# Substitutions in a minibinder against an ISG15-like protein

The target was an ISG15-like protein from Euteleosteomorpha.

Target sequence: MELTITLLNGNSLPLTVQPHTTVGSLKSLIEEHFKVATTKQRLLGVNGSNISLSDDSKTLSDYGLHSGSKVMVLITEPAPIQVFLKNEKGQTHTYDVVPGETVTQFKAKVQNKEGVPANQQRLIHEGRQLEDCQTLEYYNIRNQSTIHLALRLRGG

Starting binder sequence: SGPLTRRFIEWFRVFLQARGVPGAEEIVRKLKRFLRNMTGGLSDRAIRRHVRNFRRFLRANGLDAEHEEILVDLFRIFLRLKRAEAAAQ

In silico complex, binder last:
């Protein structure tokens, strides 16, 4: 059967699957195409007998899906968290971030608010310097975590 | 209203109808009014405020906790997409 996978932003992807394909298998295919973890997917069937495809072990035919059916995918994002940035002057500022945000993206926020060029920022959390290519989640940064801004230091 | 807002309203309507929620079309009309009356930006702080207001809207229309969880997720995605759309203009 051919399904149309639709996102809220209007993007669509046709997928060819079997009636005995499980919902869990469908989520894995969607992960391959959209790079979204299966645990962040909520699938809603249109033109079937059910709107929520909530049981990963059930087949698409169990939900009444057929060729031409649409599957709406809600990609849930983590709720925003608040983090604190403490600079060397002892000032603390609050930032709203999401855990999947990269350190590069966070440094841009710091530059906008603190005036420090991103390439001069040394960000430290729990003794580790944050690398630009990693996400805040990689460093286990959580709600109300404190990040320290250090200046590049060379001896006196 | 743009295409993104119409899609959100459609998905909201489909969800209510599929779950057999009484008065789904009246709730959809109230949703359209709720969306027109939204003010403020789409910063992360503003989105948290809009989500709180949306939860209040859902409860005022008799939707239970399971409906609330799913519809709030949908609404949050909608707002983030609206923010992304505005940034691209």
């Amino acid at each position: 059967m051919e399904l149309t996978i639709t996102l809220l932003n209007g993007n669509s992807l046709p997928l060819t699957v079997q009636p005995h394909t499980t919902v869990g298998s469908l989520k894995s295919l969607i992960e391959e195409h959209f790079k979204v973890a299966t645990t962040k997917q909520r699938l809603l069937g249109v033109n079937g007998s059910n709107i929520s495809l909530s049981d990963d072990s059930k087949t698409l035919s169990d939900y009444g899906l057929h060729s031409g059916s649409k599957v709406m995918v809600l990609i849930t994002e983590p709720a925003p968290i608040q983090v604190f940035l403490k600079n060397e002057k002892g000032q603390t500022h609050t930032y709203d971030v999401v855990p999947g945000e990269t350190v590069t993206q966070f440094k841009a926020k710091v530059q906008n608010k603190e005036g420090v060029p991103a390439n001069q920022q040394r960000l430290i959390h729990e003794g580790r310097q944050l690398e630009d290519c990693q996400t805040l989640e990689y460093y286990n940064i959580r709600n109300q975590s404190t990040i320290h801004l250090a200046l590049r230091l060379r001896g006196g | 209203s743009g295409p993104l807002t119409r899609r959100f309203i459609e998905w909201f309507r489909v969800f209510l109808q599929a779950r057999g929620v009484p008065g789904a079309e009246e709730i959809v009309r109230k949703l359209k009014r709720f969306l027109r009356n939204m003010t403020g930006g789409l910063s992360d702080r503003a989105i948290r405020r809009h989500v709180r207001n949306f939860r209040r809207f859902l409860r005022a229309n008799g939707l239970d906790a399971e409906h609330e969880e799913i519809l709030v997720d949908l609404f949050r995605i909608f707002l983030r997409l609206k923010r992304a759309e505005a940034a691209a203009q």

All structures and binding effects described here were computed, and none was measured.

## Step 1: R48L

R48L, in binder helix 3, was predicted to be neutral. Arg48 had formed a salt bridge with target Asp96, whereas leucine simply rested against that residue, suggesting that the charge pair contributed little. The starting design remained the template.

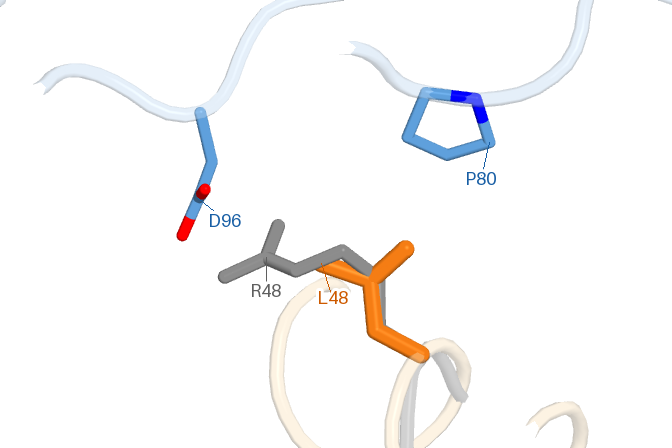
R48L near target Pro80 and Asp96, with the old binder overlaid on the new pose (old side chain gray, new orange, target residues blue). Each close-up shows one of several predicted models, with close polar atoms joined by dashes; only those that persist from model to model count as bonds in the text.

## Step 2: E69R and L74M

Together, E69R and L74M in helix 4 greatly increased predicted affinity. Glu69 had paired with target Arg42, while Arg69 lay against Ala79 in a target loop. Binder Leu74 had touched target Leu8 and Leu74, and methionine kept only the latter contact. Elsewhere, binder Glu10 gained a salt bridge to target Lys70, and binder Phe15 met target Leu44. Helix 1 may thus have been better seated, although neither change could be credited alone. This variant became the template.

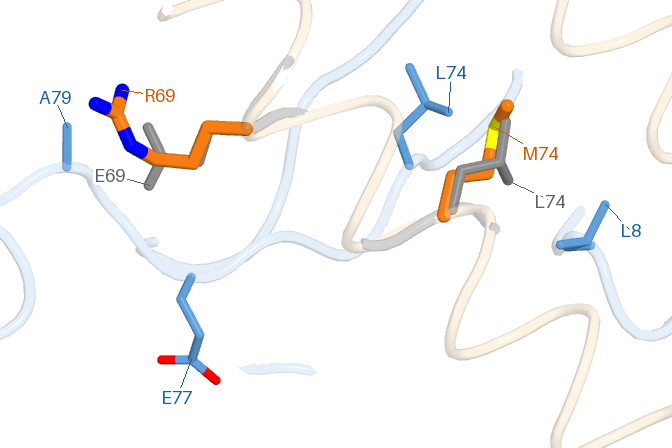
E69R and L74M with target Leu8, Leu74, Glu77 and Ala79, the old binder overlaid on the new pose.

## Step 3: L81W

L81W in helix 4 was predicted to be strongly deleterious. Leucine had contacted target Leu8 and Asn9, but tryptophan reached only Asn9. Binder Ile77 also lost target Leu8, binder Ile70 lost target Thr76, and the salt bridge to target Lys70 disappeared. The bulky ring probably fitted poorly against this target loop, and the template was retained.

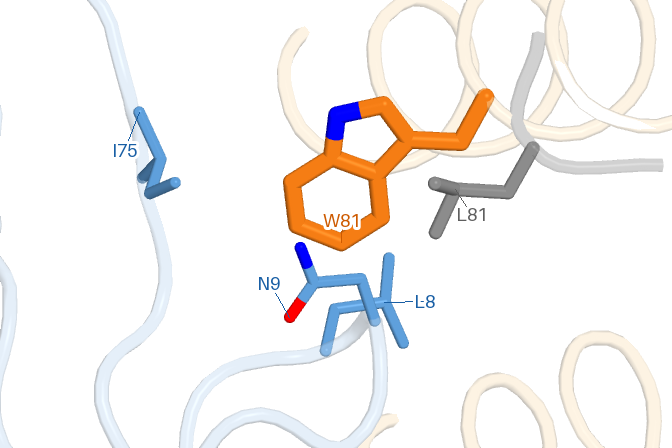
L81W beside target Leu8, Asn9 and Ile75.

## Step 4: Q17M and I77M

Predicted affinity decreased with Q17M and I77M. In helix 1, methionine replaced the hydrogen bond from Gln17 to target Asn50 with simple packing. In helix 4, Met77 kept the isoleucine's contact with target Leu8 but not with Ile75. Binder Phe15 also lost target Leu74. Either change could have been responsible, and neither was kept.

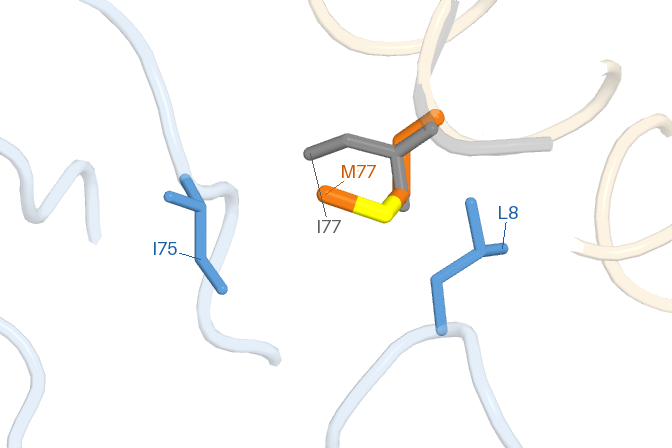
I77M beside target Leu8 and Ile75.

## Step 5: L4Y and W11F

The helix 1 pair L4Y and W11F was predicted to be neutral. Leu4 had grazed target Leu8, whereas Tyr4 leaned on target Asn9. Trp11 had covered a largely hydrophobic target patch of Thr6, Leu7, Leu8, Met72, Val73 and Leu74, and the smaller phenylalanine covered all but Val73. Binder Val14 gained target Val46, while target Thr76 exchanged its contact with binder Ile70 for a hydrogen bond to binder Asp73. Gains and losses may have balanced, and the template was unchanged.

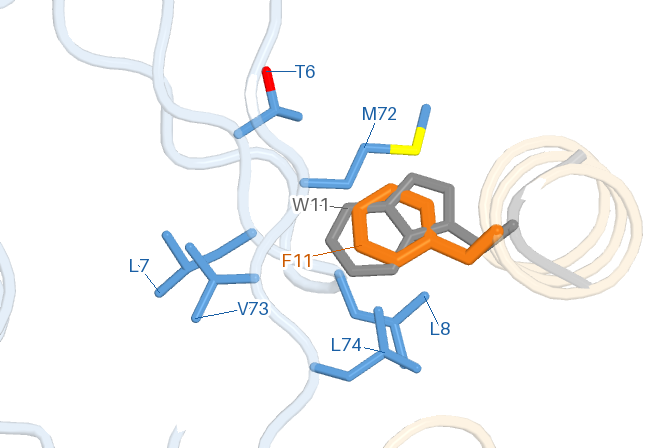
W11F against target Thr6, Leu7, Leu8, Met72, Val73 and Leu74.

## Step 6: W11F and D64S

Combining W11F with D64S was predicted to improve binding. Phe11 again retained the tryptophan's patch apart from target Val73. Binder position 64, in a loop, made no lasting target contact as either residue. Binder Arg7 gained a hydrogen bond to the backbone of target Asn9, and binder Phe8 and Val14 reached target Leu8 and Val46, respectively, although the salt bridge to target Lys70 was lost.

The smaller ring may have let its neighbours settle closer, but W11F was never tested alone, and the contacts did not clearly explain the difference from step 5. Both changes entered the template.

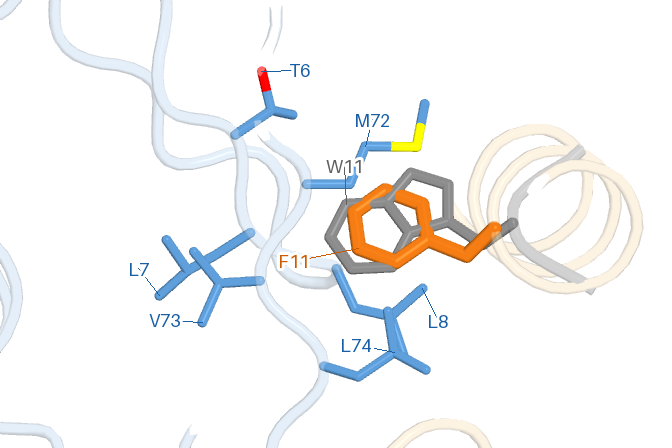
W11F with target Thr6, Leu7, Leu8, Met72, Val73 and Leu74.

## Step 7: R7S

R7S in helix 1 was predicted to impair binding severely. Arg7 had hydrogen-bonded to the backbone of target Leu8 and Asn9 and lain against Leu8 and Gly10. The variant could not be placed reliably on the target, probably because serine was too short to anchor this loop. Arginine was retained.

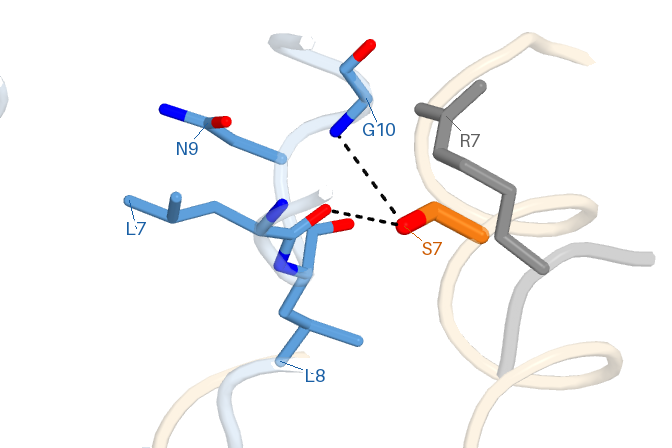
R7S near target Leu7, Leu8, Asn9 and Gly10.

## Step 8: F11L and I70D

With F11L and I70D, predicted affinity decreased sharply. Of the target patch beneath Phe11, leucine touched only Met72. Ile70 in helix 4 had contacted target Arg42 and Thr76; aspartate formed a salt bridge with Arg42 and met target Leu74 and Thr76. The salt bridge to target Lys70 returned, but binder Ala18 lost target Ser52. Lost aromatic coverage was a plausible cause, as was a charge placed beside hydrophobic surface. Neither change was kept.

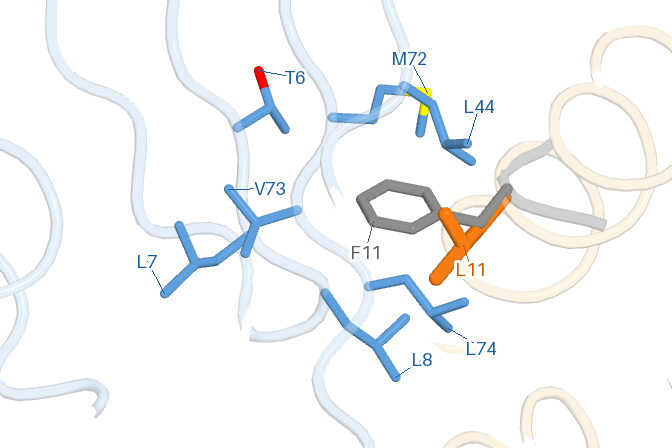
F11L with target Thr6, Leu7, Leu8, Leu44, Met72, Val73 and Leu74.

## Step 9: V14W and I70T

V14W with I70T was predicted to be highly deleterious. Val14 in helix 1 had nestled among target Leu44, Val46, Asn50 and Met72, and Ile70 against target Arg42 and Thr76. No dependable binding arrangement emerged for the variant. Tryptophan may have overfilled the valine's site, though a cost from threonine could not be excluded. The template stood.

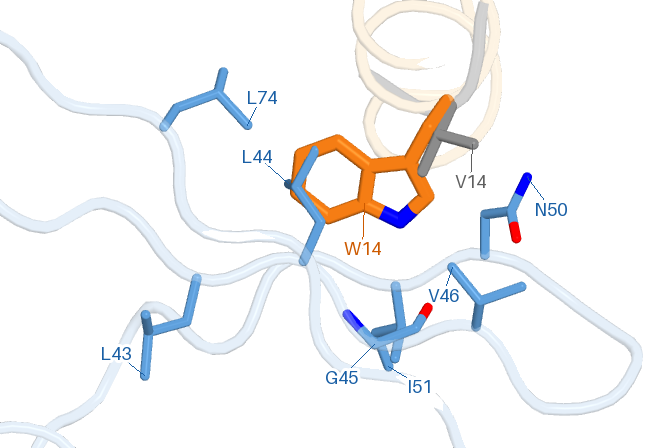
V14W overlaid on the earlier design's pose, near target Leu44, Val46, Asn50 and Ile51.

## Step 10: R19E

R19E in helix 1 was predicted to be beneficial. Arg19 had hydrogen-bonded to target Ser52 but placed a positive charge near target Arg42. Glutamate preserved the bond and presumably relieved the repulsion. Binder Glu66 gained a salt bridge with target Arg42, and binder Asp73 a hydrogen bond to target Thr76, while binder Gln17 and Ile70 lost packing against target Asn50 and Thr76, respectively. The change was carried forward.

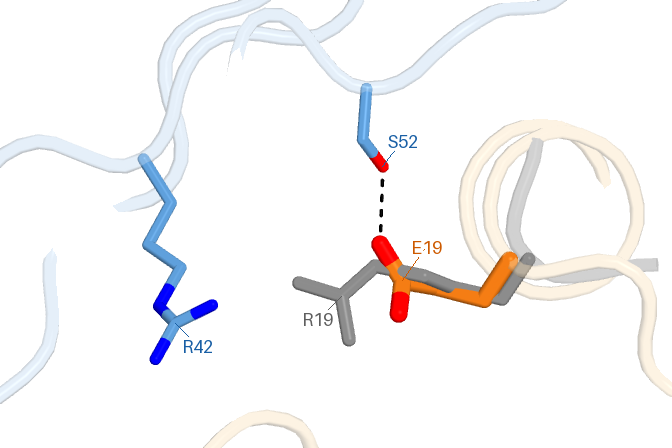
R19E beside target Arg42 and Ser52.

## Step 11: V14L and R69L

A large decrease in predicted affinity followed V14L and R69L. Leu14 kept only target Met72 from the valine's site. Arg69 had hydrogen-bonded to the backbone of target Glu77 and touched Ala79, whereas Leu69 made no persistent contact. Binder Asp73 also lost its bond to target Thr76, and binder Ile77 its contact with target Leu8. Poor fit at one position and a lost hydrogen bond donor at the other may both have mattered. Both changes were discarded.

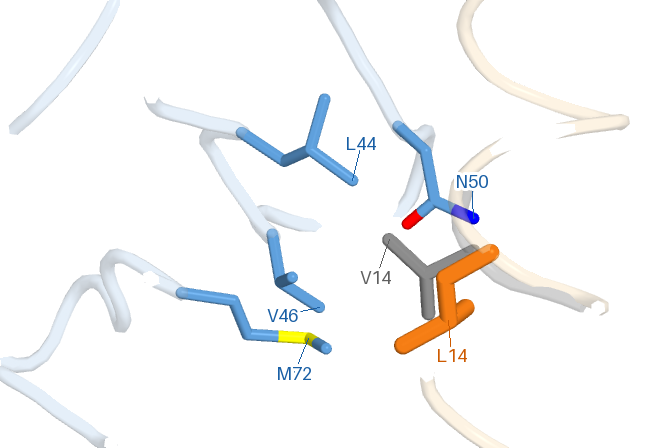
V14L among target Leu44, Val46, Asn50 and Met72.

## Step 12: K32R

K32R left predicted affinity essentially unchanged. Neither residue at this helix 2 position engaged the target steadily, and the charge was conserved. The template kept lysine.

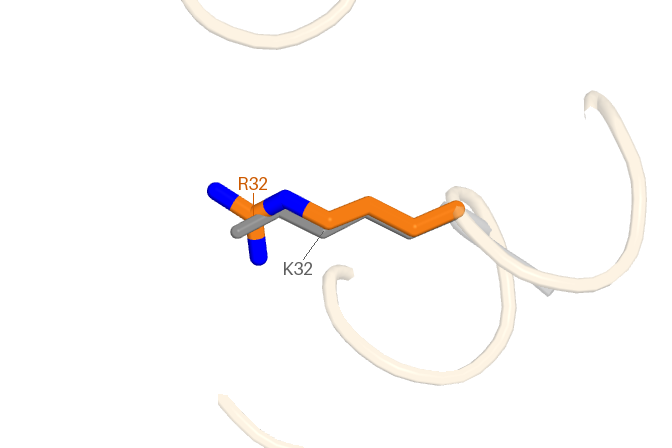
K32R, with no target residue near enough to be drawn.

## Step 13: I77N

I77N was predicted to be neutral. Isoleucine's hydrophobic contacts with target Leu8 and Ile75 gave way to a hydrogen bond with the Ile75 backbone. Binder Leu4 and Phe15 gained contacts with target Leu8 and Arg42, respectively. These gains may have offset the lost packing, but the change was not adopted.

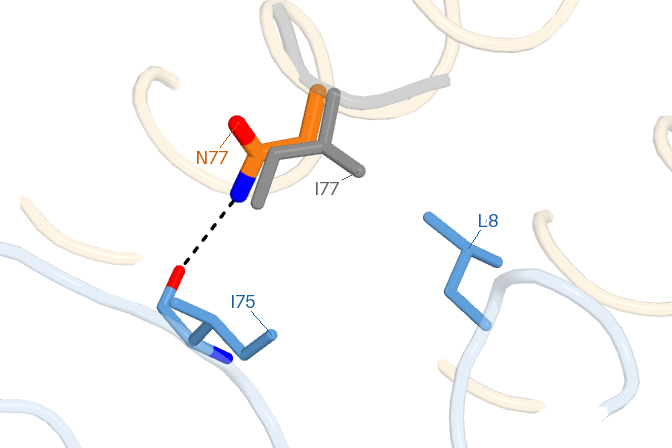
I77N beside target Leu8 and Ile75.

## Step 14: I77Q and F78Y

No appreciable effect on binding was predicted for I77Q with F78Y in helix 4. Gln77 lost target Leu8 but still touched target Ile75 and hydrogen-bonded to its backbone, again suggesting that an amide could stand in for isoleucine. Binder residue 78 only brushed target Leu8 with either ring. The template stayed the same.

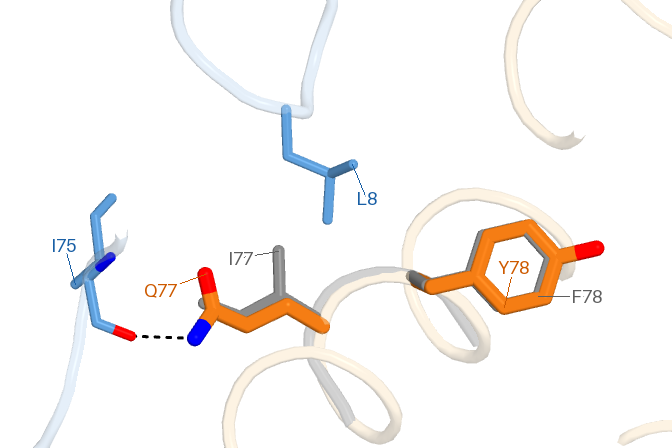
I77Q and F78Y near target Leu8 and Ile75.

## Step 15: E19D and R69I

E19D and R69I together were predicted to impair binding. The shorter Asp19 lost the hydrogen bond to target Ser52, and Ile69 gave up arginine's contacts with target Glu77 and Ala79. The links from binder Glu66 to target Arg42 and from binder Asp73 to target Thr76 also lost their salt bridge and hydrogen bond, respectively. Both positions may need long polar side chains, but their effects were not separated. Neither change was retained.

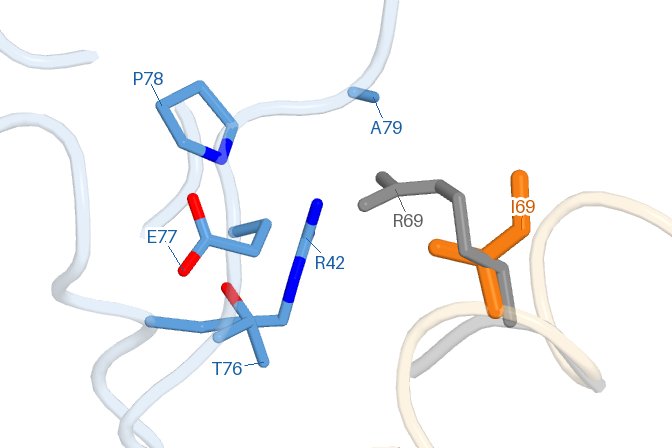
R69I with target Arg42, Thr76, Glu77, Pro78 and Ala79.

## Step 16: A18S

For A18S in helix 1, the predicted effect was neutral. Alanine had sat against target Asn50, Ile51 and Ser52; serine kept the Asn50 and Ile51 contacts and hydrogen-bonded to Ser52. That bond perhaps only repaid the cost of removing water from the hydroxyl. Alanine was kept.

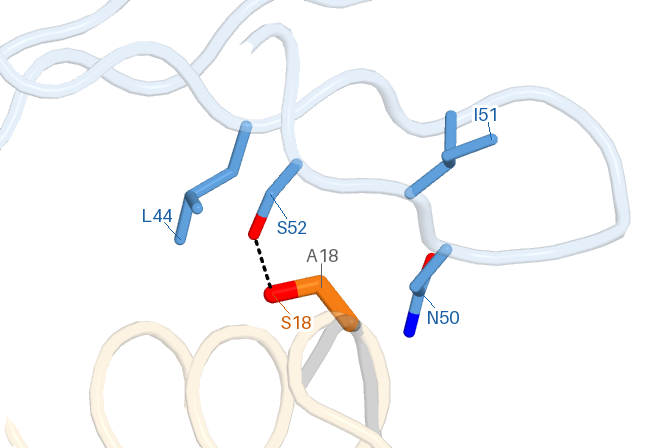
A18S beside target Leu44, Asn50, Ile51 and Ser52.

## Final design and target preferences

The best design was the template from step 10, carrying W11F, R19E, D64S, E69R and L74M. Its predicted binding was far better than that of the start, and its interface was modelled with confidence.

Final binder sequence: SGPLTRRFIEFFRVFLQAEGVPGAEEIVRKLKRFLRNMTGGLSDRAIRRHVRNFRRFLRANGLSAEHERILVDMFRIFLRLKRAEAAAQ

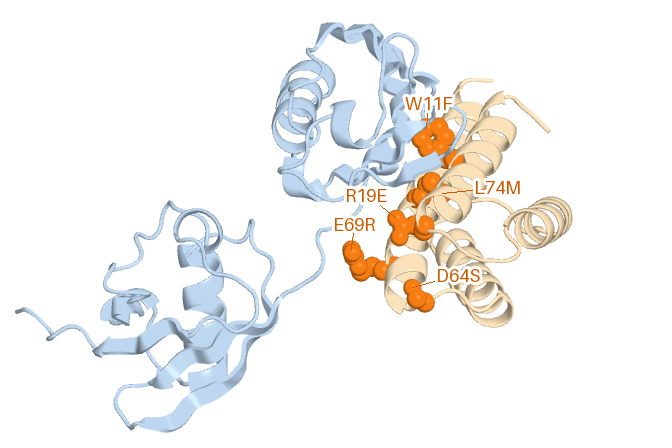
The whole final complex, with the target pale blue, the binder pale orange and side chains differing from the start as orange spheres.

The predictions favored an interface carried by binder helices 1 and 4. In helix 1, they favored Arg7 for bonding to the backbone of target Leu8 and Asn9, an aromatic ring at position 11 over target Leu8, Met72 and Leu74, and compact residues at positions 14 and 18. Glutamate was preferred to arginine at position 19, near target Arg42 and Ser52. In helix 4, the favored design placed Arg69 and Asp73 along the target loop from Thr76 to Ala79, Glu66 against target Arg42, Met74 on target Leu74, and Leu81 against target Leu8 and Asn9. Binder position 77 accepted isoleucine or an amide that reached the backbone of target Ile75.

The clearest features to avoid, according to the predictions, were serine at binder position 7, tryptophan at 81 and arginine at 19. Leucine at 11, larger residues at 14, aliphatic residues at 69, small polar residues at 70, aspartate at 19 and methionine at 17 or 77 were also disfavored, but only in paired changes, so their individual costs remained uncertain.